A phenylalanine on a beta strand sits at the heart of this binding site, ringed by side chains from a nanobody's framework and loops. It belongs to a gammaproteobacterial protein annotated as containing a tRNA uridine(34) hydroxylase N-terminal domain.

The target: MTTTLQTPPIVVAALYKFVTLSDFEALREPLRQTMLDNDVKGTLLLAKEGINGTVAGSREGIDGLLAWLTADPRLADIDHKESYCDETPFYRTKVKLKRDRHVRRARYRSQRHCRYLC

The starting nanobody: DVQLVESGGGLVHPGGSLRLSCAASGRTFSIASMGWFRQAPGKDREFVAAIQWDSGRTYYADSVQGRFTISRDNDKNSVYLQMNSLKPEDTAVYYCAAISATRYDGGYEFDYYWGRGTQVTVSS

This is the structural model for those sequences.
């Protein structure tokens, strides 16, 4: 298919970065509230060794979340991959803490296929 | 699963150099990033350096910027940490780490892997 695709309303962002977050426990509630304020759903994991997860929202919502995250110098270069869906694949906003020796994966089940990736 | 094996640690005098290696094996096709953390006695584990697998982009903790260089060999699924101008404060167990990102319907599934560590000691 060679058409110019219409941008779907839902942006799906997979975020990840290795970084020391000695205050990761204190980041949970502000991060969760920022996601709620931007109507961003999905799951982010926080650990002393970094952040990862997959979230979904409007273009404006994801940009707002990214702006909040990148305002922290430790996260200014956070890696992310984007894809687009017609409908949100996630219904809840979660920020989880992991205190073990490695950052654990965020698992989720998508209800819709995303039509393309960035 | 991904298995990580570190090597190259040892004892070196201040100002010296060491090169750490980390080889990944197993399901390596999904590696998105590899890097190094370290843990000194009585301290928390801290980030040292990482490389983004597809772009080759590297980044470092401030404490090692300009002294350490991370590099990769995609054919061997390996990363290296060249450590120059070593200081006693660099003494730690160095752990190799990897992020695996498996694409599936609607997104990515992330897994994190850690090696067993290799001791680096910088002492007179």
């Amino acid at each position: 298919m060679t058409t110019t695709l219409q941008t779907p309303p839902i942006v799906v962002a997979a975020l990840y970065k290795f970084v020391t977050l000695s205050d990761f426990e204190a980041l949970r509630e502000p991060l969760r509230q920022t996601m709620l304020d931007n109507d961003v759903k999905g799951t982010l994991l926080l650990a002393k060794e970094g952040i990862n997860g997959t979230v979904a929202g409007s273009r404006e919502g994801i940009d707002g979340l990214l702006a909040w995250l990148t305002a922290d110098p430790r996260l200014a270069d956070i890696d992310h991959k984007e894809s687009y869906c017609d409908e949100t694949p996630f219904y809840r906003t979660k920020v989880k803490l992991k205190r073990d020796r490695h950052v654990r994966r965020a698992r989720y089940r998508s209800q819709r296929h995303c039509r393309y990736l960035c | 699963d991904v298995q990580l094996v570190e090597s190259g640690g040892g004892l070196v005098h201040p100002g010296g150099s060491l090169r750490l290696s980390c080889a990944a094996s197993g399901r390596t096709f999904s590696i998105a990033s590899m890097g190094w953390f370290r843990q000194a006695p009585g301290k928390d584990r801290e980030f040292v350096a990482a490389i983004q697998w597809d772009s080759g982009r590297t980044y470092y903790a401030d404490s090692v910027q300009g002294r350490f260089t991370i590099s990769r060999d995609n054919d061997k699924n390996s990363v290296y940490l060249q450590m120059n101008s070593l200081k006693p404060e660099d003494t730690a167990v160095y752990y190799c780490a990897a992020i695996s990102a498996t694409r599936y319907d609607g997104g990515y599934e992330f897994d994190y892997y850690w090696g067993r560590g290799t001791q680096v000691t910088v002492s007179s």

All structures and binding outcomes here come from a model, and none has been measured. Numbering runs sequentially along each chain, without an antibody scheme. Edited residues are always the nanobody's, and the partners they touch are the target's. Each mutant is compared with the parent, the best design so far.

Q: Ile99 in CDR3 rests against the target's Tyr16 and that central Phe18, while Gly106 only grazes the target. What do Ile99→Val and Gly106→Ile do?

A: Predicted binding is reduced. Ile106 reaches Pro89, Ser110 and Cys114, but the shorter Val99 loses Tyr16, and the nanobody's Arg57, Tyr59 and Asp105 lose hydrogen bonds. Either edit could be responsible.

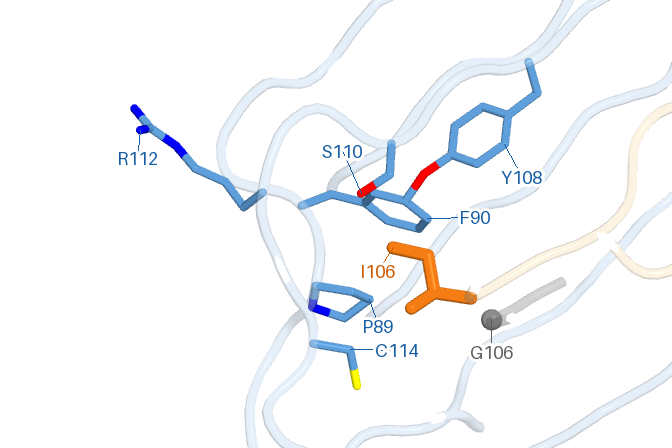
Gly106→Ile near the target's Pro89, Ser110 and Cys114, with the old side chain gray, the new one orange and target residues blue. The close-ups each come from a single predicted structure, whose polar contacts are dashed; the text counts only contacts that most of the models share.

Q: How about Ile99→Trp, a larger side chain against Tyr16 and Phe18?

A: Computed binding goes down sharply, and the model cannot place the nanobody reliably. The bulky indole probably doesn't fit beside the two target rings.

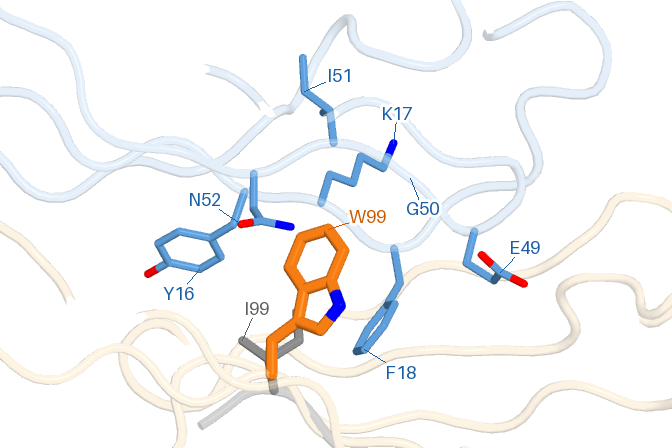
Ile99→Trp with the target's Tyr16 and Phe18.

Q: The nanobody's Tyr108, in CDR3, touches Ala14 and Lys81, and its backbone hydrogen-bonds to the target's own Tyr108. What follows from Tyr108→Glu?

A: Predicted affinity decreases greatly, with no dependable binding mode. A short, charged side chain may suit the space beside Ala14 poorly, even with a lysine nearby.

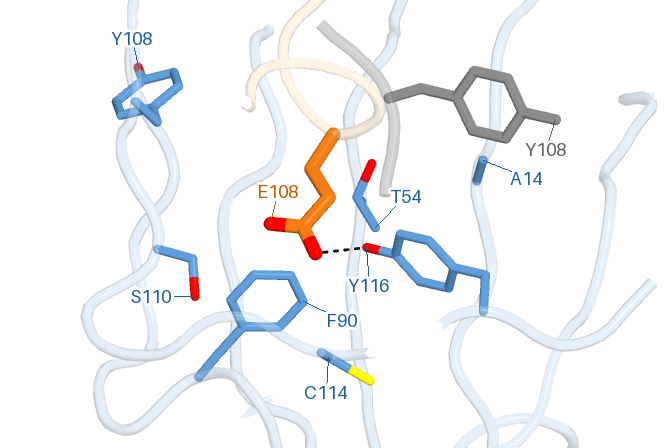
Tyr108→Glu near the target's Ala14, Thr54 and Tyr108.

Q: Arg57 in CDR2 hydrogen-bonds to the backbone of Asp77. What happens with Arg57→Ala?

A: The edit is predicted to impair binding. Alanine makes no lasting contact, the nanobody repositions, and distant interactions go, including the salt bridge from its Glu109 to the target's Arg107. The long, positive arginine likely anchors this acidic edge.

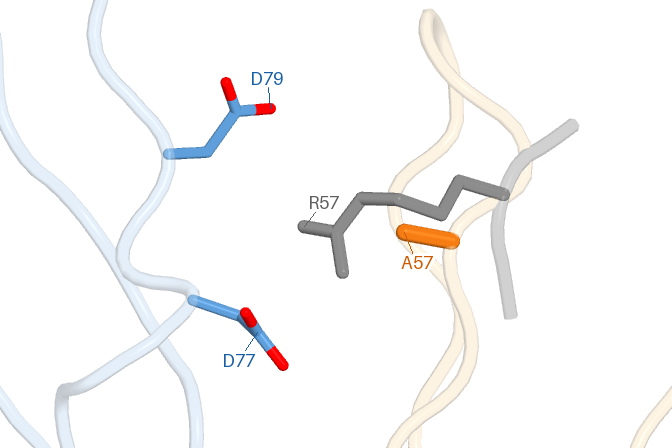
Arg57→Ala beside the target's Asp77 and Asp79.

Q: Tyr104 in CDR3 lies against the target's Tyr108 and hydrogen-bonds to its backbone. How does Tyr104→Gly fare?

A: Predicted binding is improved, and this mutant becomes the parent. Gly104 has no consistent partner, so its contacts don't explain the gain. Glycine's flexibility may let the loop settle more comfortably.

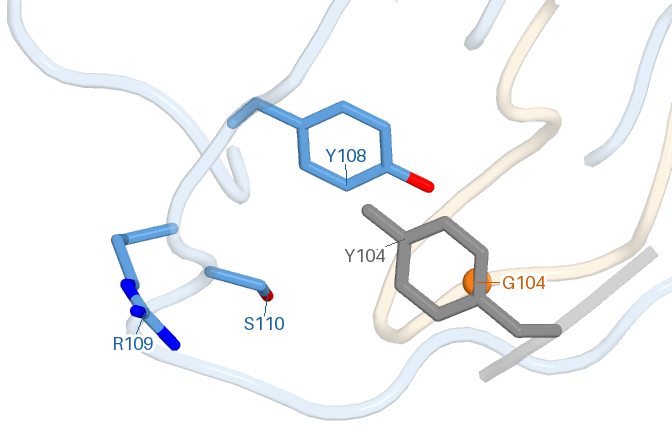
Tyr104→Gly near the target's Tyr108, Arg109 and Ser110.

Q: The nanobody's Tyr108 still meets Ala14 and Lys81. Tyr112, also in CDR3, touches Phe18 and Val103 and hydrogen-bonds to Asn52. What about Tyr108→Lys with Tyr112→Met?

A: Predicted binding is essentially unchanged, so the parent stays. Lys108 keeps a backbone hydrogen bond to Thr54 and lies along Tyr116 and Leu117, while Met112 contacts Phe18 and Gly50. Long, flexible side chains can apparently stand in for both rings.

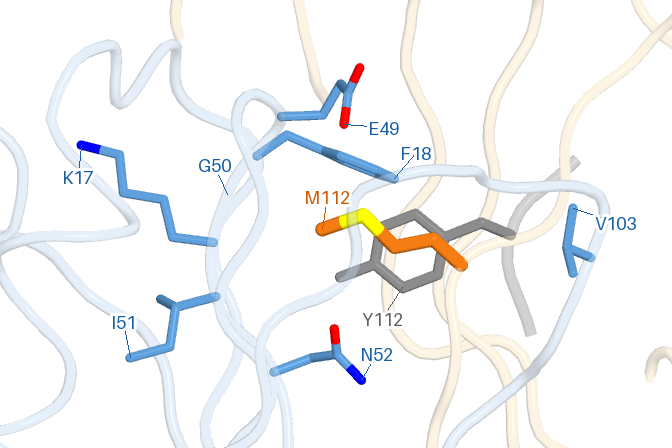
Tyr112→Met among the target's Phe18, Gly50, Asn52 and Val103.

Q: Ile99 meets Tyr16 and Phe18, while Glu109 in CDR3 now only brushes Arg105, Ala106 and the target's Tyr108. What comes of Ile99→Trp plus Glu109→Tyr?

A: Computed binding falls steeply, and no convincing complex forms. Trp99 did the same alone, so this says little about Tyr109.

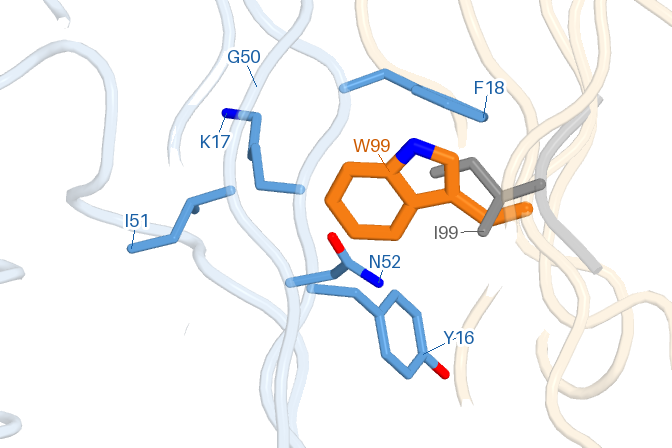
Ile99→Trp beside the target's Tyr16, Phe18 and Asn52.

Q: Asp111 in CDR3 forms a salt bridge with Arg105. What does Asp111→Leu do?

A: Predicted affinity decreases. Leucine still touches Arg105 but cannot pair with its charge, which is the likely cost.

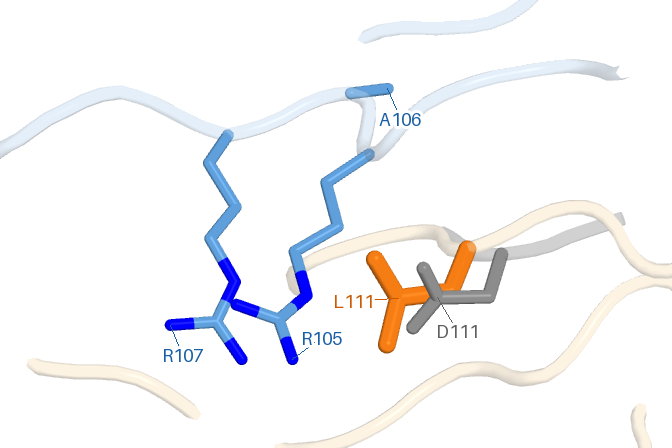
Asp111→Leu facing the target's Arg105, Ala106 and Arg107.

Q: Ile99 and Tyr112 both lean on Phe18. How do Ile99→Trp and Tyr112→Met work together?

A: Predicted binding is greatly reduced, and the placement is uncertain. A slimmer neighbor at 112 apparently doesn't make room for tryptophan.

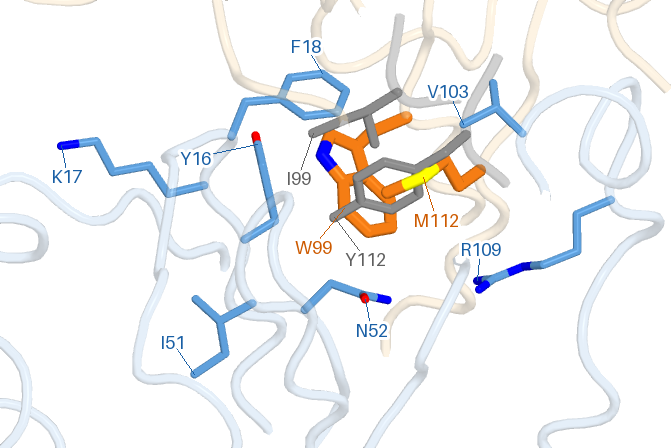
Tyr112→Met and Ile99→Trp around the target's Tyr16, Phe18 and Asn52.

Q: And Ile99→Trp alone, at the same Tyr16 and Phe18 contact, in the parent carrying Gly104?

A: Computed binding again goes far down, without a reliable complex. The same result in both parents suggests a local size limit.

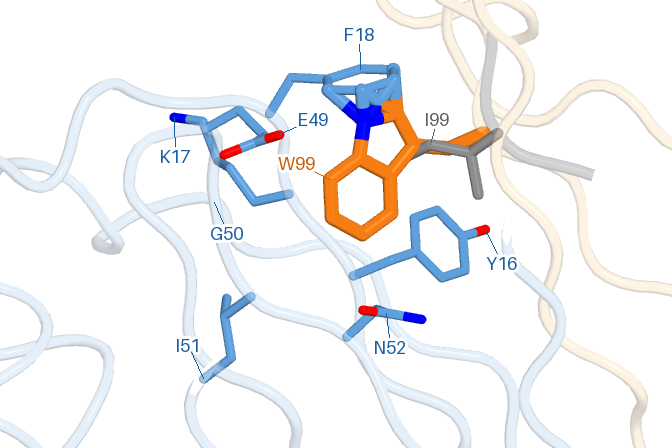
Ile99→Trp near the target's Tyr16, Lys17 and Phe18.

Q: The nanobody's Tyr108 sits against Ala14 and Lys81, and Glu109 lightly touches the Arg105 loop. What do Tyr108→Lys and Glu109→Tyr give?

A: The pair is predicted to impair binding severely. Lys108 meets Thr54 and Tyr116, Tyr109 meets Cys114 and Arg115, and the nanobody sits differently, its Tyr112 leaving Val103. Lys108 was tolerated alongside Met112, so suspicion falls on Tyr109, though no mutant isolates it.

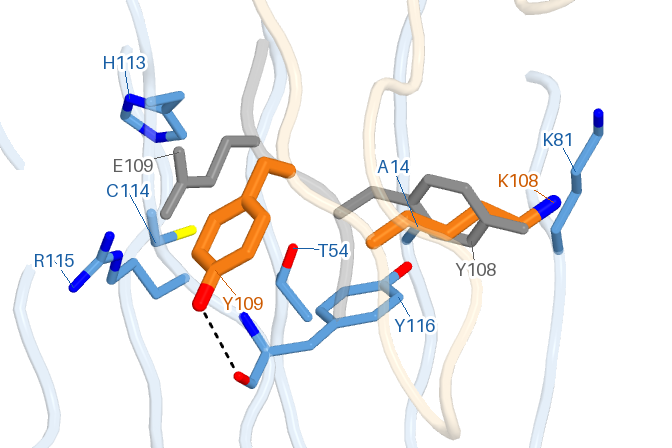
Tyr108→Lys and Glu109→Tyr near the target's Thr54, Cys114, Arg115 and Tyr116.

Q: In CDR3, Asp105 skims Ser110, His113 and Cys114, and Gly106 makes a backbone hydrogen bond to the target's Tyr108. What about Asp105→Arg with Gly106→Pro?

A: Predicted binding is reduced. The new arginine only grazes Arg112 and His113, while Pro106 contacts Val12, Cys85, Pro89 and Cys114 but loses the hydrogen bond. A stiffer loop or positive charge near a basic stretch could each be the cause.

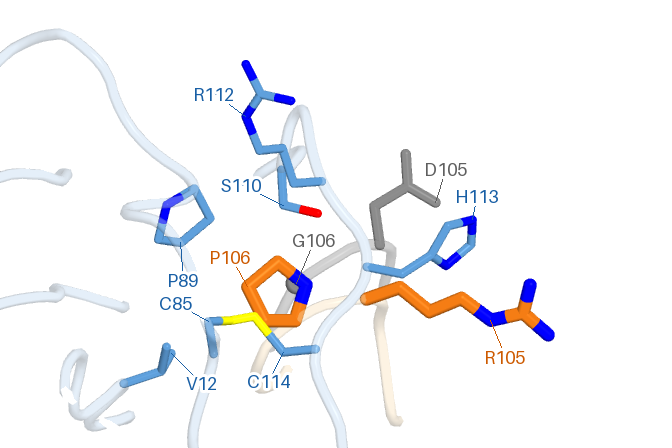
Gly106→Pro and Asp105→Arg near the target's Val12, Pro89, Arg112 and Cys114.

Q: In CDR2, Gln52 touches Asp79 and Asp54 forms a salt bridge with Lys81. How do Gln52→Tyr and Asp54→Trp fare?

A: Predicted affinity drops sharply, and the model finds no trustworthy arrangement. Two large rings probably suit this charged patch badly, though their effects can't be separated.

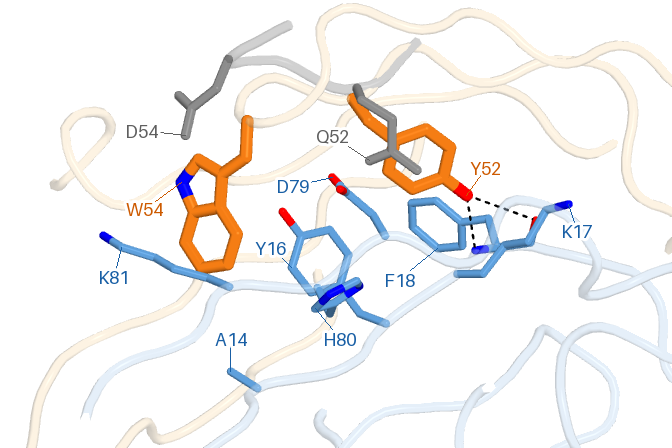
Gln52→Tyr and Asp54→Trp by the target's Asp79, His80 and Lys81.

Q: Gly35 in CDR1 makes only glancing contact with Phe18. What happens with Gly35→Met?

A: Computed binding goes down a long way, with no settled position for the nanobody. Glycine likely leaves the hollow that Phe18 occupies, and methionine would fill it.

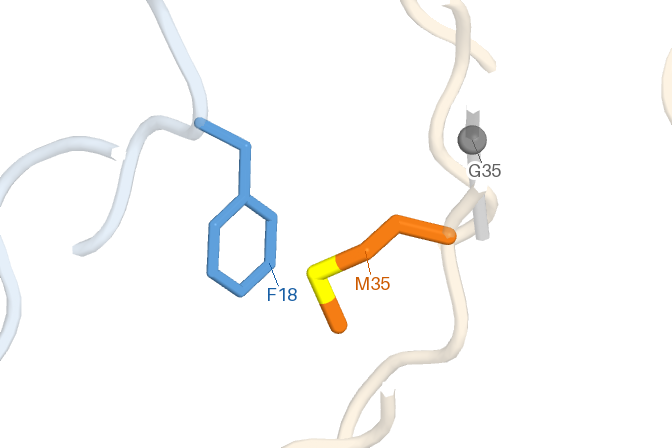
Gly35→Met next to the target's Phe18.

Q: Gly106 hydrogen-bonds through its backbone to the target's Tyr108, and Tyr112 does so with Asn52 while touching Phe18 and Val103. What do Gly106→Ser and Tyr112→Phe do?

A: Predicted binding stays about level, and the parent is kept. Ser106 touches Pro89 and Phe90 and hydrogen-bonds to Ser110. Phe112 keeps Phe18 and Asn52 without the hydrogen bond, suggesting the hydroxyl is dispensable. Gains and losses elsewhere may cancel.

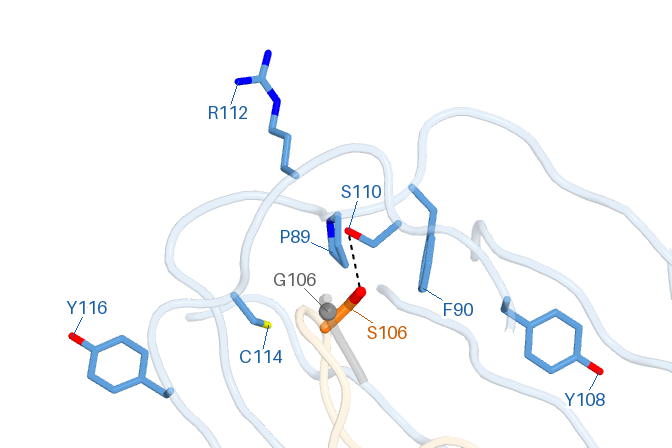
Gly106→Ser near the target's Pro89, Phe90 and Ser110.

Q: In CDR3, Ala98 just brushes Phe18, while Phe110 covers Ala14, Tyr16, Asn52 and Gly53. What comes of Ala98→Gly with Phe110→Thr?

A: Predicted affinity increases, making this the new parent. Gly98 remains marginal, but Thr110 hydrogen-bonds to Asn52 through both backbone and side chain, and to the backbone of Gly53. The nanobody's Ala101 gains contact with Lys81, while its Tyr112 loses the Asn52 hydrogen bond. A small hydroxyl side chain plausibly suits this strand's polar groups, though Gly98 may share the credit.

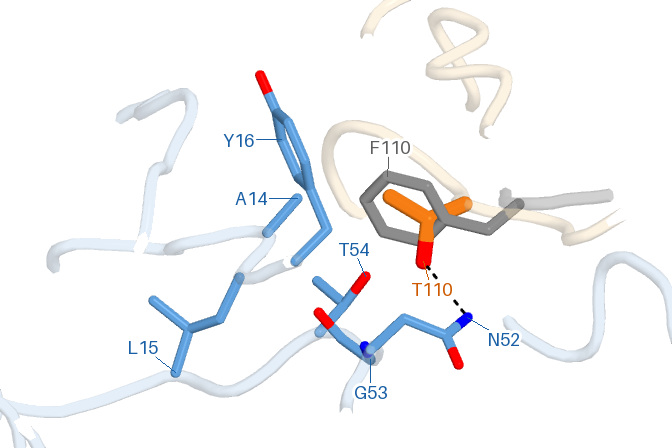
Phe110→Thr with the target's Tyr16, Asn52 and Gly53.

Q: Tyr59 in CDR2 lies along Lys17 and hydrogen-bonds to the backbone of Phe18. Asp105 touches His113 and pairs backbones with Cys114. What about Tyr59→Phe and Asp105→Glu?

A: Predicted binding is strongly reduced. Phe59, lacking the hydroxyl, contacts Asp77 instead, and the longer Glu105 finds no regular partner. Both conservative edits give up a hydrogen bond, so either may matter.

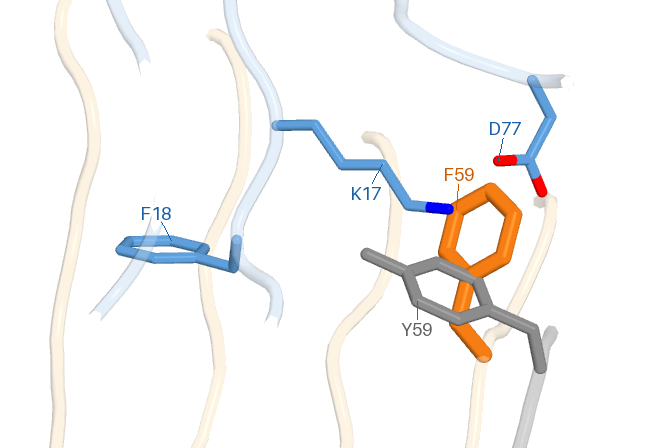
Tyr59→Phe near the target's Lys17, Phe18 and Asp77.

Q: Ser33 in CDR1 touches Phe18, and the backbone of Gly104 now hydrogen-bonds to Tyr116. What follows from Ser33→Arg with Gly104→Tyr?

A: Computed binding plunges, and no credible complex emerges. Arginine may crowd Phe18, and restoring Tyr104 undoes an earlier predicted gain, so the blame can't be divided.

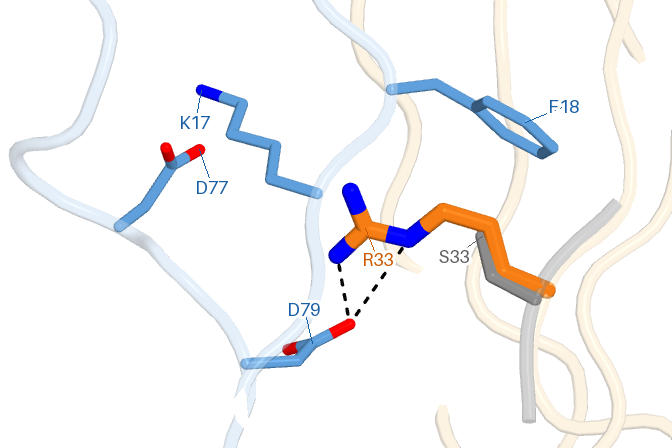
Ser33→Arg near the target's Lys17, Phe18, Asp77 and Asp79.

The best design overall carries Ala98→Gly, Tyr104→Gly and Phe110→Thr. Its predicted binding is greatly improved over the start, with moderate confidence in the modelled interface.

The final sequence: DVQLVESGGGLVHPGGSLRLSCAASGRTFSIASMGWFRQAPGKDREFVAAIQWDSGRTYYADSVQGRFTISRDNDKNSVYLQMNSLKPEDTAVYYCAGISATRGDGGYETDYYWGRGTQVTVSS

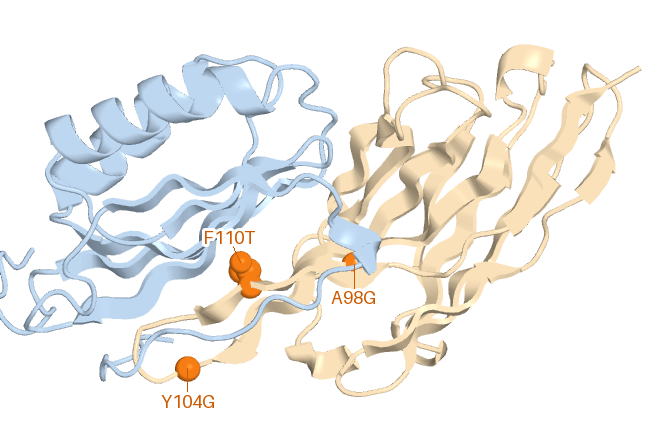
The whole final complex, with the target pale blue, the binder pale orange and side chains that differ from the start as orange spheres.

The predictions favor a snug cradle for the target's Phe18, built from the nanobody's Phe37, Phe47 and Ile99, with small residues at 33 and 35. Position 112 completes it and appears to accept tyrosine, phenylalanine or methionine. Extra bulk, especially Trp99 or Met35, is the clearest thing to avoid.

Around that core, they favor polar matches: the nanobody's Arg57 at the target's Asp77, Asp54 at Lys81, and Tyr59 at the Phe18 backbone. An acid at 111 beat leucine while it faced the target's Arg105, although that salt bridge is absent from the final model. Paired aromatics at 52 and 54 are disfavored, as is Glu108 and perhaps Tyr109.

Along CDR3, the predictions favor small residues and backbone hydrogen bonds: glycine at 104, glycine or serine at 106, and, together with Gly98, threonine at 110 facing the target's Asn52 and Gly53.